The starting design was an 82-residue minibinder directed at a two-component system response regulator from Hyphomicrobiales. It sat with two helices, a loop and one strand against the target.

Target sequence: MKPLVLICSRNPDLFLLFSHILVAEGFRARLVDESSLIESVKGPSVLCILLDTENNASEALHLCGLVKENRASAHVPLVALTPAGDQDGYLDLLKAGVDECLVRPISPARILGYLKALVAERRHGGGLDIERKENFQVWDLDVEAAKRLIRYRGQEMQLGPIEFKLLCRLLDAPGRVFSRAELIEAGWPPNYYVQPRTVDVHMGRLRRLLEQMTGRSIIRTIRSTGYAVEFS

Starting binder: MKIIKMKATFKEFYKLFLGLMKEPGDEVKIIVNVSSESDYRKFDDFAESFDGKVKKTKDSDKTTTYTIKHNGKLWIIIVKLD

Co-folded model of the target and the binder:
Amino acid sequence: MKPLVLICSRNPDLFLLFSHILVAEGFRARLVDESSLIESVKGPSVLCILLDTENNASEALHLCGLVKENRASAHVPLVALTPAGDQDGYLDLLKAGVDECLVRPISPARILGYLKALVAERRHGGGLDIERKENFQVWDLDVEAAKRLIRYRGQEMQLGPIEFKLLCRLLDAPGRVFSRAELIEAGWPPNYYVQPRTVDVHMGRLRRLLEQMTGRSIIRTIRSTGYAVEFS
Amino acid sequence: MKIIKMKATFKEFYKLFLGLMKEPGDEVKIIVNVSSESDYRKFDDFAESFDGKVKKTKDSDKTTTYTIKHNGKLWIIIVKLD
């Protein structure tokens, strides 16, 4: 079944453009709004949500909250399309849980590259060695790679795609300090530009999730060098 | 069945469509008069984005009917070029 992309946009020209491009490249597209989003995201073959944030930043943050607070949809990648020059809005969306922000004008090649990478990750168990459908344990964390699920002493949590990839990279070598460049390589497709602050926002989200789950500060920031996971 | 008649651009139609998606009901009929060929043609592009759940009937040179199954509703959109 063709991968389904849910498109939430008040801009008719943007909807028509992306829908046309997606269909031409072997995806399905579906128009959604707040009333249909949560039910639609439960449907089969949903690959991700494209959320147009133009001229309605507070509605976009609200929709992000609805998606990320519901356990049935929190794992679905959420991509925000943001206007140029709105750096605070861009970062607010990332902090609210958006998995990726794309700044308009958006080249069709960039969005297709992202979507094709998501499809490839599903076929290869996530595109990283750790997402090879293998379950593993590091310290008291049990990891079920196929579902991006982590467990700690009876508690469990499903991570978004970026946070999962970053965590798995850190878990490859506990105590090792990974640079931002190494983390970008782990979390995003090759040849994909990532703003330096985007890594820091995702790492902050991961740190908070792990602190809430474990009650411990297990991600350490090493100033001007990078990040490490430490269990002692 | 809800029936709406409007004289509108494609952009105005699209805004109404989004609003109607939020409303209860299984069937919606929208009769849209557009005043430009450009807006008239955008309905073809719009209908094709519904993944094969569309029936198109060209009623005349200036009237096209689209039947769309979307969001749990049956949509009948009659587009007339003035």
């Amino acid at each position: 079944m063709k991968p389904l992309v849910l498109i939430c946009s008040r801009n008719p020209d943007l909807f028509l453009l992306f829908s046309h491009i997606l269909v031409a490249e072997g995806f399905r597209a579906r128009l959604v709004d707040e009333s249909s989003l949560i039910e639609s995201v439960k449907g089969p073959s949903v690959l991700c949500i494209l959320l147009d944030t133009e001229n309605n930043a507070s509605e976009a943050l609200h929709l992000c909250g609805l998606v990320k607070e519901n356990r049935a949809s929190a794992h679905v990648p959420l991509v925000a399309l943001t206007p140029a020059g709105d750096q605070d809005g861009y970062l607010d969306l990332l902090k609210a849980g958006v998995d990726e922000c794309l700044v308009r004008p958006i080249s069709p090649a960039r969005i297709l590259g992202y979507l094709k990478a998501l499809v490839a990750e599903r076929r290869h168990g996530g595109g990283l060695d750790i997402e090879r459908k293998e379950n593993f344990q590091v310290w008291d964390l049990d990891v079920e790679a196929a579902k991006r699920l982590i467990r700690y002493r009876g508690q469990e949590m499903q991570l978004g795609p970026i946070e999962f990839k970053l965590l798995c990279r850190l878990l490859d070598a506990p105590g090792r300090v990974f640079s931002r460049a190494e983390l970008i390589e782990a979390g995003w497709p090759p040849n994909y530009y990532v703003q330096p602050r985007t890594v820091d926002v995702h790492m902050g989200r991961l740190r908070r999730l792990l602190e809430q789950m474990t009650g411990r500060s297990i991600i350490r920031t090493i100033r001007s060098t990078g990040y490490a996971v430490e269990f002692s | 069945m809800k029936i709406i008649k409007m004289k509108a651009t494609f952009k105005e139609f699209y805004k109404l469509f989004l609003g109607l998606m939020k409303e209860p009901g299984d069937e919606v009929k929208i009769i849209v008069n557009v005043s430009s060929e450009s807006d008239y043609r955008k309905f073809d592009d719009f209908a094709e984005s519904f993944d094969g759940k569309v029936k198109k009937t060209k009623d005349s040179d200036k009237t096209t009917t689209y039947t769309i199954k979307h969001n749990g509703k049956l949509w009948i959109i009659i587009v007339k070029l003035d």

The binder's first helix, from Phe10 to Lys22, lay across target residues Ser9 to Leu16 and Leu31 to Ser35. Its second helix met the target helix bearing Asp13, Phe15 and Leu16, while binder Asp51 and His70 reached the target strand running from Arg28 to Leu31. All structures and changes in binding described here were computed, and none was measured in the laboratory. Each step altered the best design so far, called the template.

## Step 1: F17D

The predicted affinity of the F17D variant came out far behind that of the template. Phe17, in the binder's first helix, had rested on target Leu31; with aspartate there, the binder could not be placed reliably. A charge beside this nonpolar side chain was probably costly to desolvate.

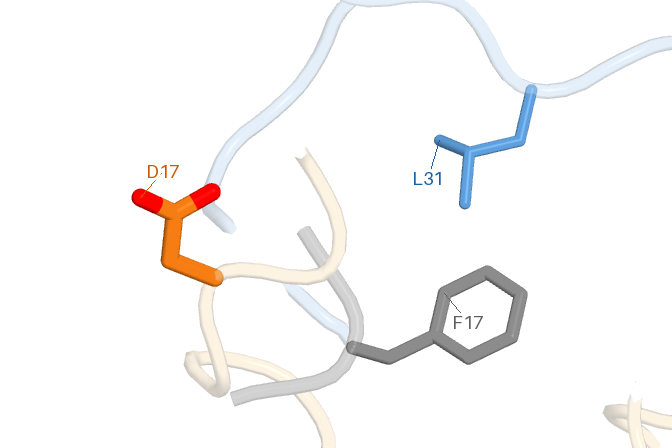
F17D laid onto the template's pose, with the old side chain in gray, the new one in orange and target Leu31 in blue. The close-ups each come from a single predicted structure, whose polar contacts are dashed; only those that persist from model to model count as bonds in the text.

## Step 2: M21E

With M21E, binding was expected to decrease sharply. One turn further along the helix, binder Met21 had spanned target Leu31, Val32 and Asp33, and the variant had no dependable pose. Glutamate plausibly suited neither the hydrophobic residues nor the negative charge of the aspartate.

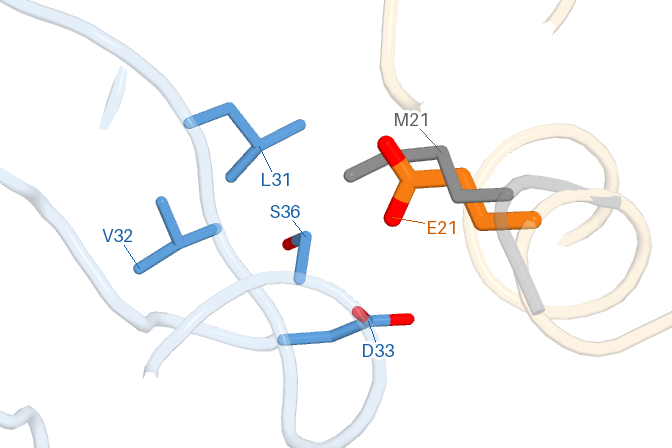
M21E beside target Leu31, Val32, Asp33 and Ser36.

## Step 3: Y14A

For Y14A, the modelled consequence was much weaker binding. Tyr14, midway along the binder's first helix, had hydrogen-bonded to the backbone of target Ser9 and nestled among Arg10, Asn11, Pro12, Phe15 and Leu31. No convincing complex emerged with alanine, presumably because a methyl group could neither fill that space nor form the bond.

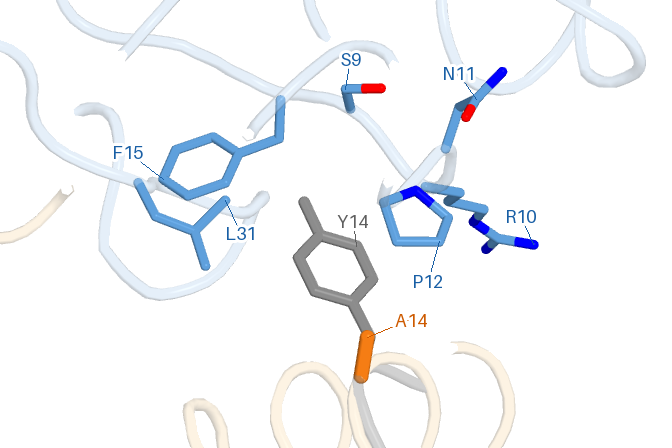
Y14A laid onto the template's pose among target Ser9, Arg10, Asn11, Pro12, Phe15 and Leu31.

## Step 4: F10V

Set against the template, F10V fell far behind in computed affinity. The ring of binder Phe10 had covered Pro12 and Leu16 on the target helix, and without it the binder's position became uncertain. Valine, though hydrophobic, may have been too short to reach both, and it is also less suited to a helix.

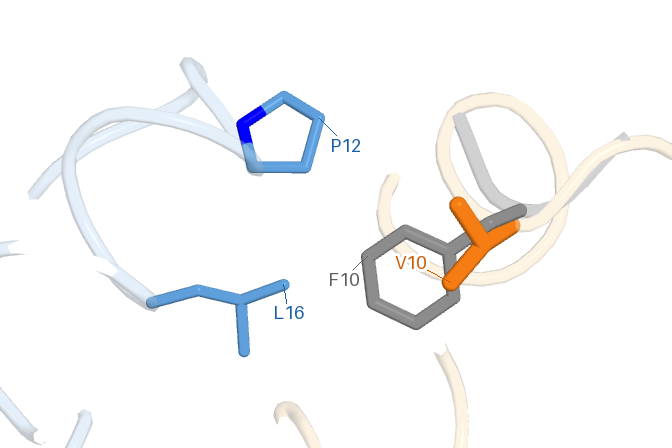
F10V laid onto the template's pose near target Pro12 and Leu16.

## Step 5: K11Y

Once K11Y was introduced, binding was expected to decrease. Lys11, in the binder's first helix, had leaned on target Pro12, and tyrosine did the same. Aromatic rings often stack well on proline, so the contacts left the loss unexplained.

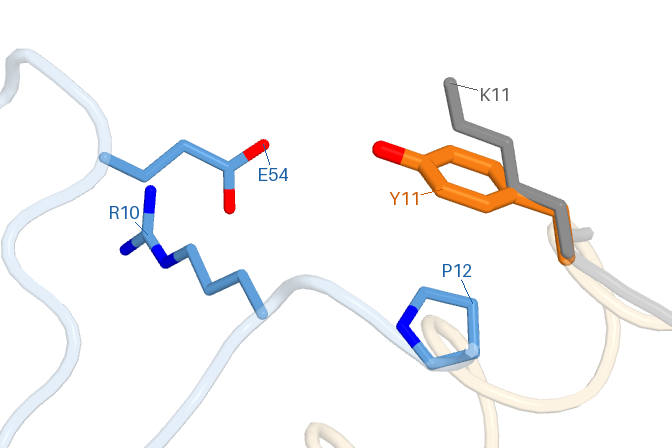
K11Y with target Arg10, Pro12 and Glu54.

## Step 6: M21L

The M21L change worsened predicted binding. Leucine kept the contact with target Asp33 and made a backbone hydrogen bond to Ser35, but no longer reached Leu31 or Val32. Elsewhere, binder Lys22 left target Ser35 and binder Lys42 met target Leu16. Together with M21E, this suggested that the site favored a side chain both long and nonpolar.

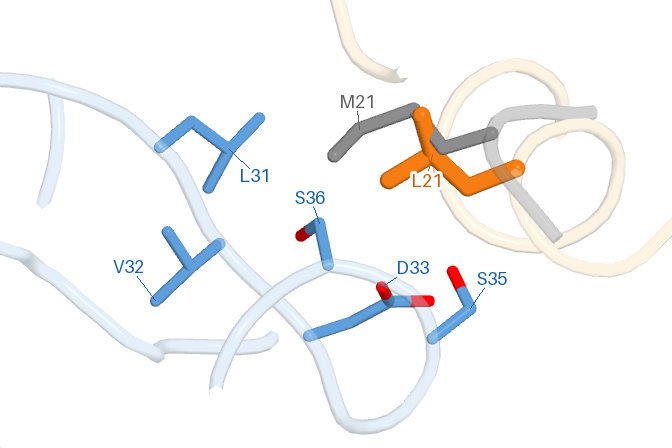
M21L beside target Leu31, Val32, Asp33, Ser35 and Ser36.

## Step 7: K11I

In modelled affinity, the K11I variant trailed the template. Isoleucine, like lysine, lay against target Pro12, so the local contact offered no explanation. Binder Lys53 now came close to target Arg30, and repulsion between these positive charges may have contributed.

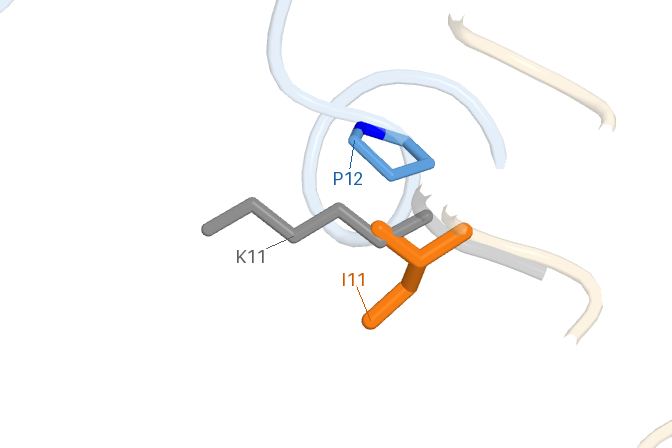
K11I next to target Pro12.

## Step 8: K42H

With K42H, binding was expected to fall below that of the template. Lys42, in the binder's second helix, had formed a salt bridge with target Asp13; the shorter, largely neutral histidine settled on Leu16 instead. Binder Lys11 took up the pairing with Asp13, and binder Ser49 reached target Arg30. However, binder His70 lost its contact with Arg30 and its hydrogen bond to target Leu31, and binder Lys22 parted from target Ser35. The gains apparently did not offset the losses.

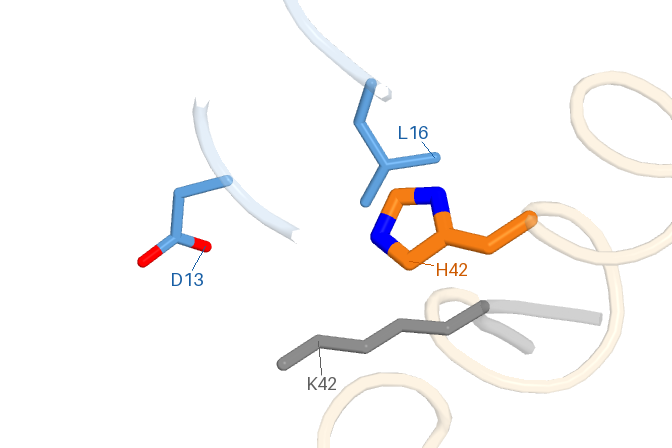
K42H with target Asp13 and Leu16.

## Step 9: Y14M

The computed effect of Y14M was a large loss of binding. Where tyrosine had fitted between target Pro12, Phe15 and Leu31 and bonded to the Ser9 backbone, methionine gave no trustworthy arrangement. Since alanine had also fared badly, the site seemed to need the flat ring, the hydroxyl or both.

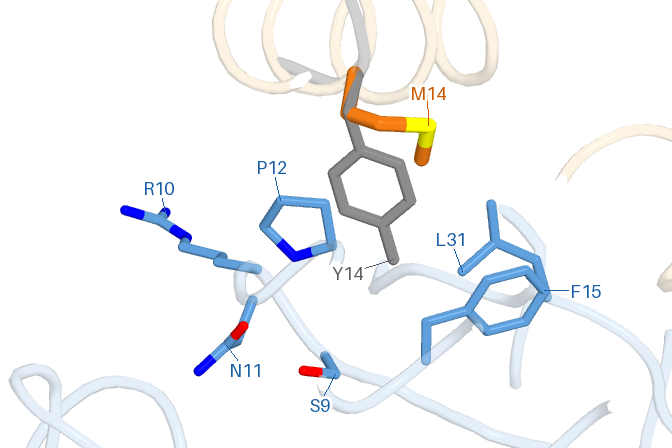
Y14M laid onto the template's pose among target Ser9, Arg10, Asn11, Pro12, Phe15 and Leu31.

## Step 10: D51Q

The predicted affinity of D51Q came out ahead, and this variant became the template. Asp51, in a binder loop, had lain against target Arg28 and formed a salt bridge with it, whereas glutamine only grazed Arg28 and Val23. The contacts alone did not account for the gain. One possibility was that the ion pair had not repaid the cost of stripping water from its charges.

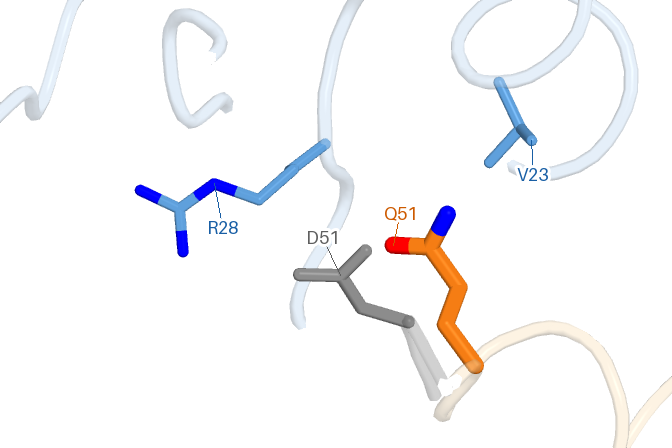
D51Q near target Val23 and Arg28.

## Step 11: K11I

When K11I was added to the template carrying D51Q, binding was expected to decrease. The contact with target Pro12 again survived, but binder Tyr14 drew away from target Asn11, and binder Phe46 from target Phe15 and Leu16. The change may have disturbed the seating of both helices, although these losses had not appeared in step 7.

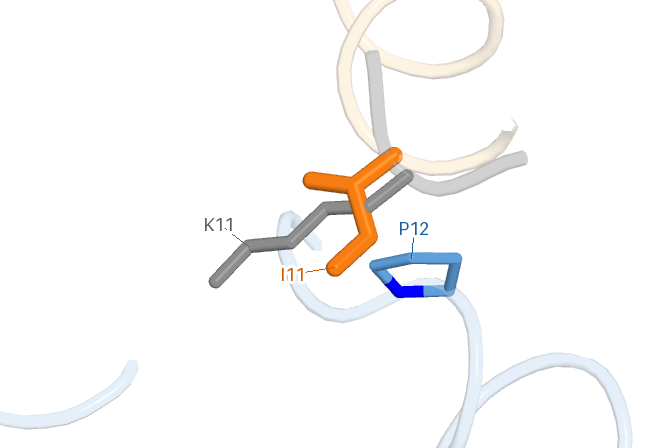
K11I, made alongside D51Q, next to target Pro12.

## Step 12: L18S

For L18S, modelled binding worsened greatly. Leu18, in the binder's first helix, had pressed against target Arg10 and Leu31, and the serine variant found no well-defined binding mode. A small polar group probably left a gap in the hydrophobic cover over Leu31.

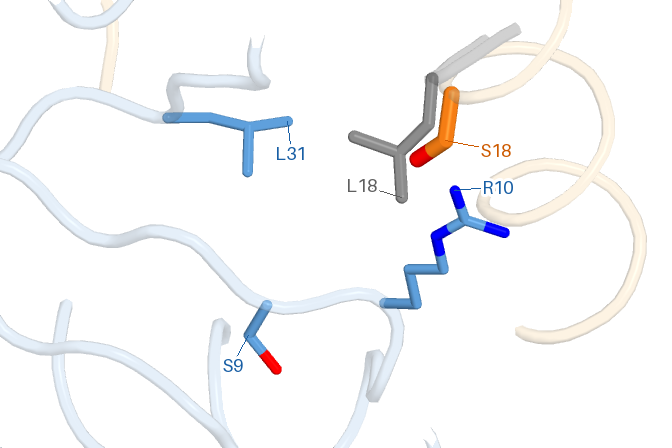
L18S with target Ser9, Arg10 and Leu31.

## Step 13: H70N

The H70N variant came out far behind the template in computed affinity. From the binder's fourth strand, His70 had rested on target Arg30 and Leu31 and hydrogen-bonded to the Leu31 backbone. Asparagine only brushed them; it can form hydrogen bonds, but was probably too short to make this one. Closer contact between binder Gln51 and target Arg28 did not compensate.

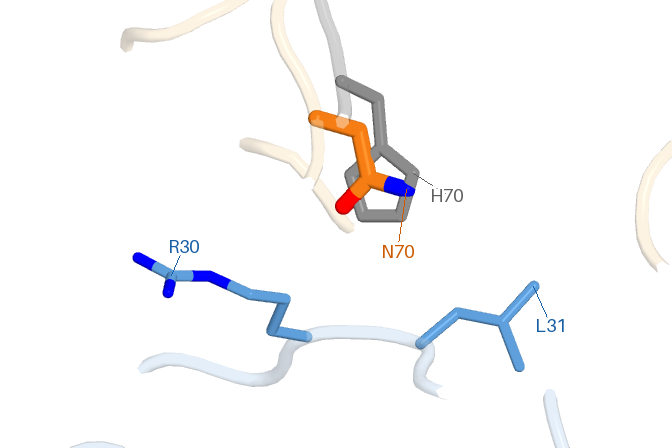
H70N beside target Arg30 and Leu31.

## Step 14: L18H

With L18H, binding was expected to drop steeply. Leucine's contacts with target Arg10 and Leu31 gave way to a complex that could not be modelled with confidence. Histidine restored the bulk that serine lacked, so the two results pointed to a need for leucine's nonpolar character or shape as well as its size.

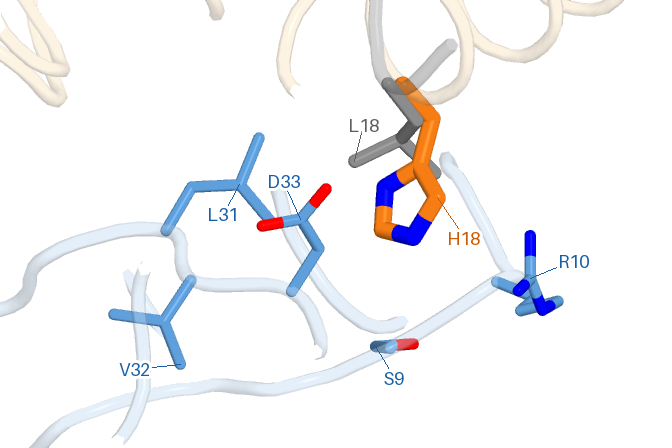
L18H among target Ser9, Arg10, Leu31, Val32 and Asp33.

## Step 15: K53N

The K53N change improved predicted binding and joined D51Q in the template. Lys53, in a binder loop, had stood near the positive charge of target Arg30, while asparagine made no persistent contact with the target. The benefit most likely came from removing a repulsion.

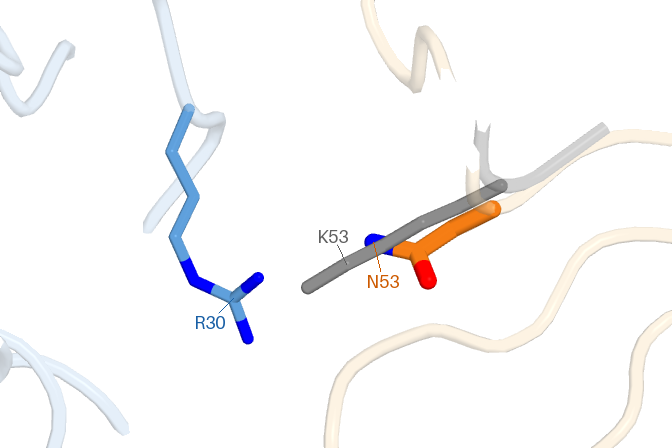
K53N near target Arg30.

## Step 16: H70N

Set against the template carrying D51Q/K53N, the H70N variant fell far behind in predicted affinity. Asparagine again merely skimmed target Arg30 and Leu31, and the hydrogen bond to the Leu31 backbone was lost. The need for histidine thus appeared to persist with or without the charge at binder position 53.

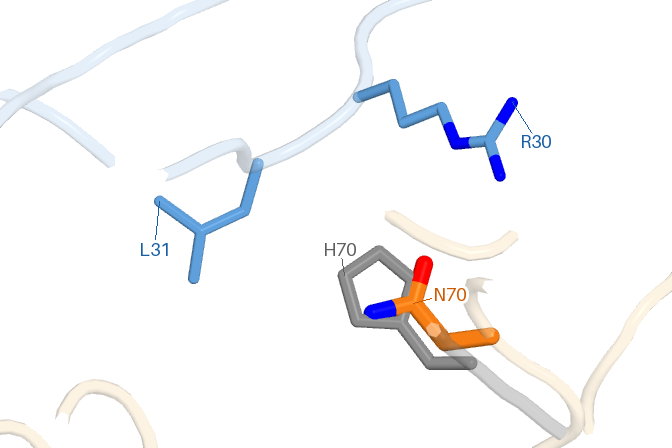
H70N, made alongside D51Q/K53N, beside target Arg30 and Leu31.

## The resulting design

The best design was D51Q/K53N. Its interface was modelled with confidence, and its predicted binding was far better than that of the starting design.

Final binder: MKIIKMKATFKEFYKLFLGLMKEPGDEVKIIVNVSSESDYRKFDDFAESFQGNVKKTKDSDKTTTYTIKHNGKLWIIIVKLD

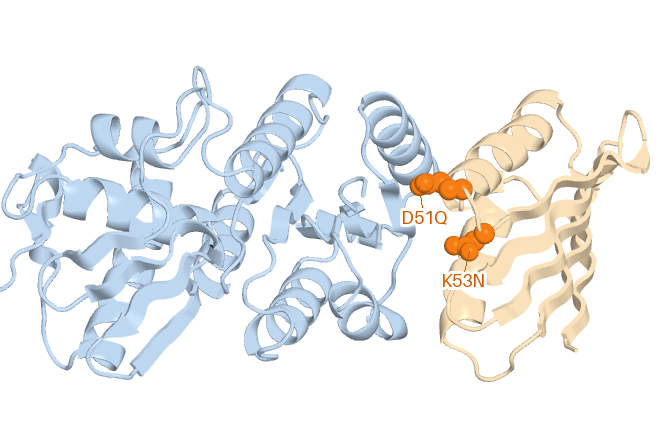
The whole final complex, with the target in pale blue, the binder in pale orange and the D51Q/K53N side chains as orange spheres.

The predictions favored a binder whose first helix presented large, mostly nonpolar side chains to the target. Phe10 covered target Pro12 and Leu16, Tyr14 combined ring contacts with a hydrogen bond to the target's Ser9 backbone, and Phe17, Leu18 and Met21 gathered around target Leu31. Every smaller, polar or charged replacement tried at these positions lowered predicted binding, as did the hydrophobic swaps. Binder Asp45, Phe46 and Ser49 lay over target Phe15 and Leu16, but were never varied.

Around this core, the predictions favored histidine over asparagine at binder position 70, where it reached the target's Leu31 backbone, and lysine over histidine at 42, opposite target Asp13. They also preferred lysine to tyrosine or isoleucine at 11, for reasons that remained unclear. In the binder loop facing target Arg28 and Arg30, they favored neutral amides at 51 and 53: a positive charge near Arg30 was best avoided, and the salt bridge to Arg28 was dispensable.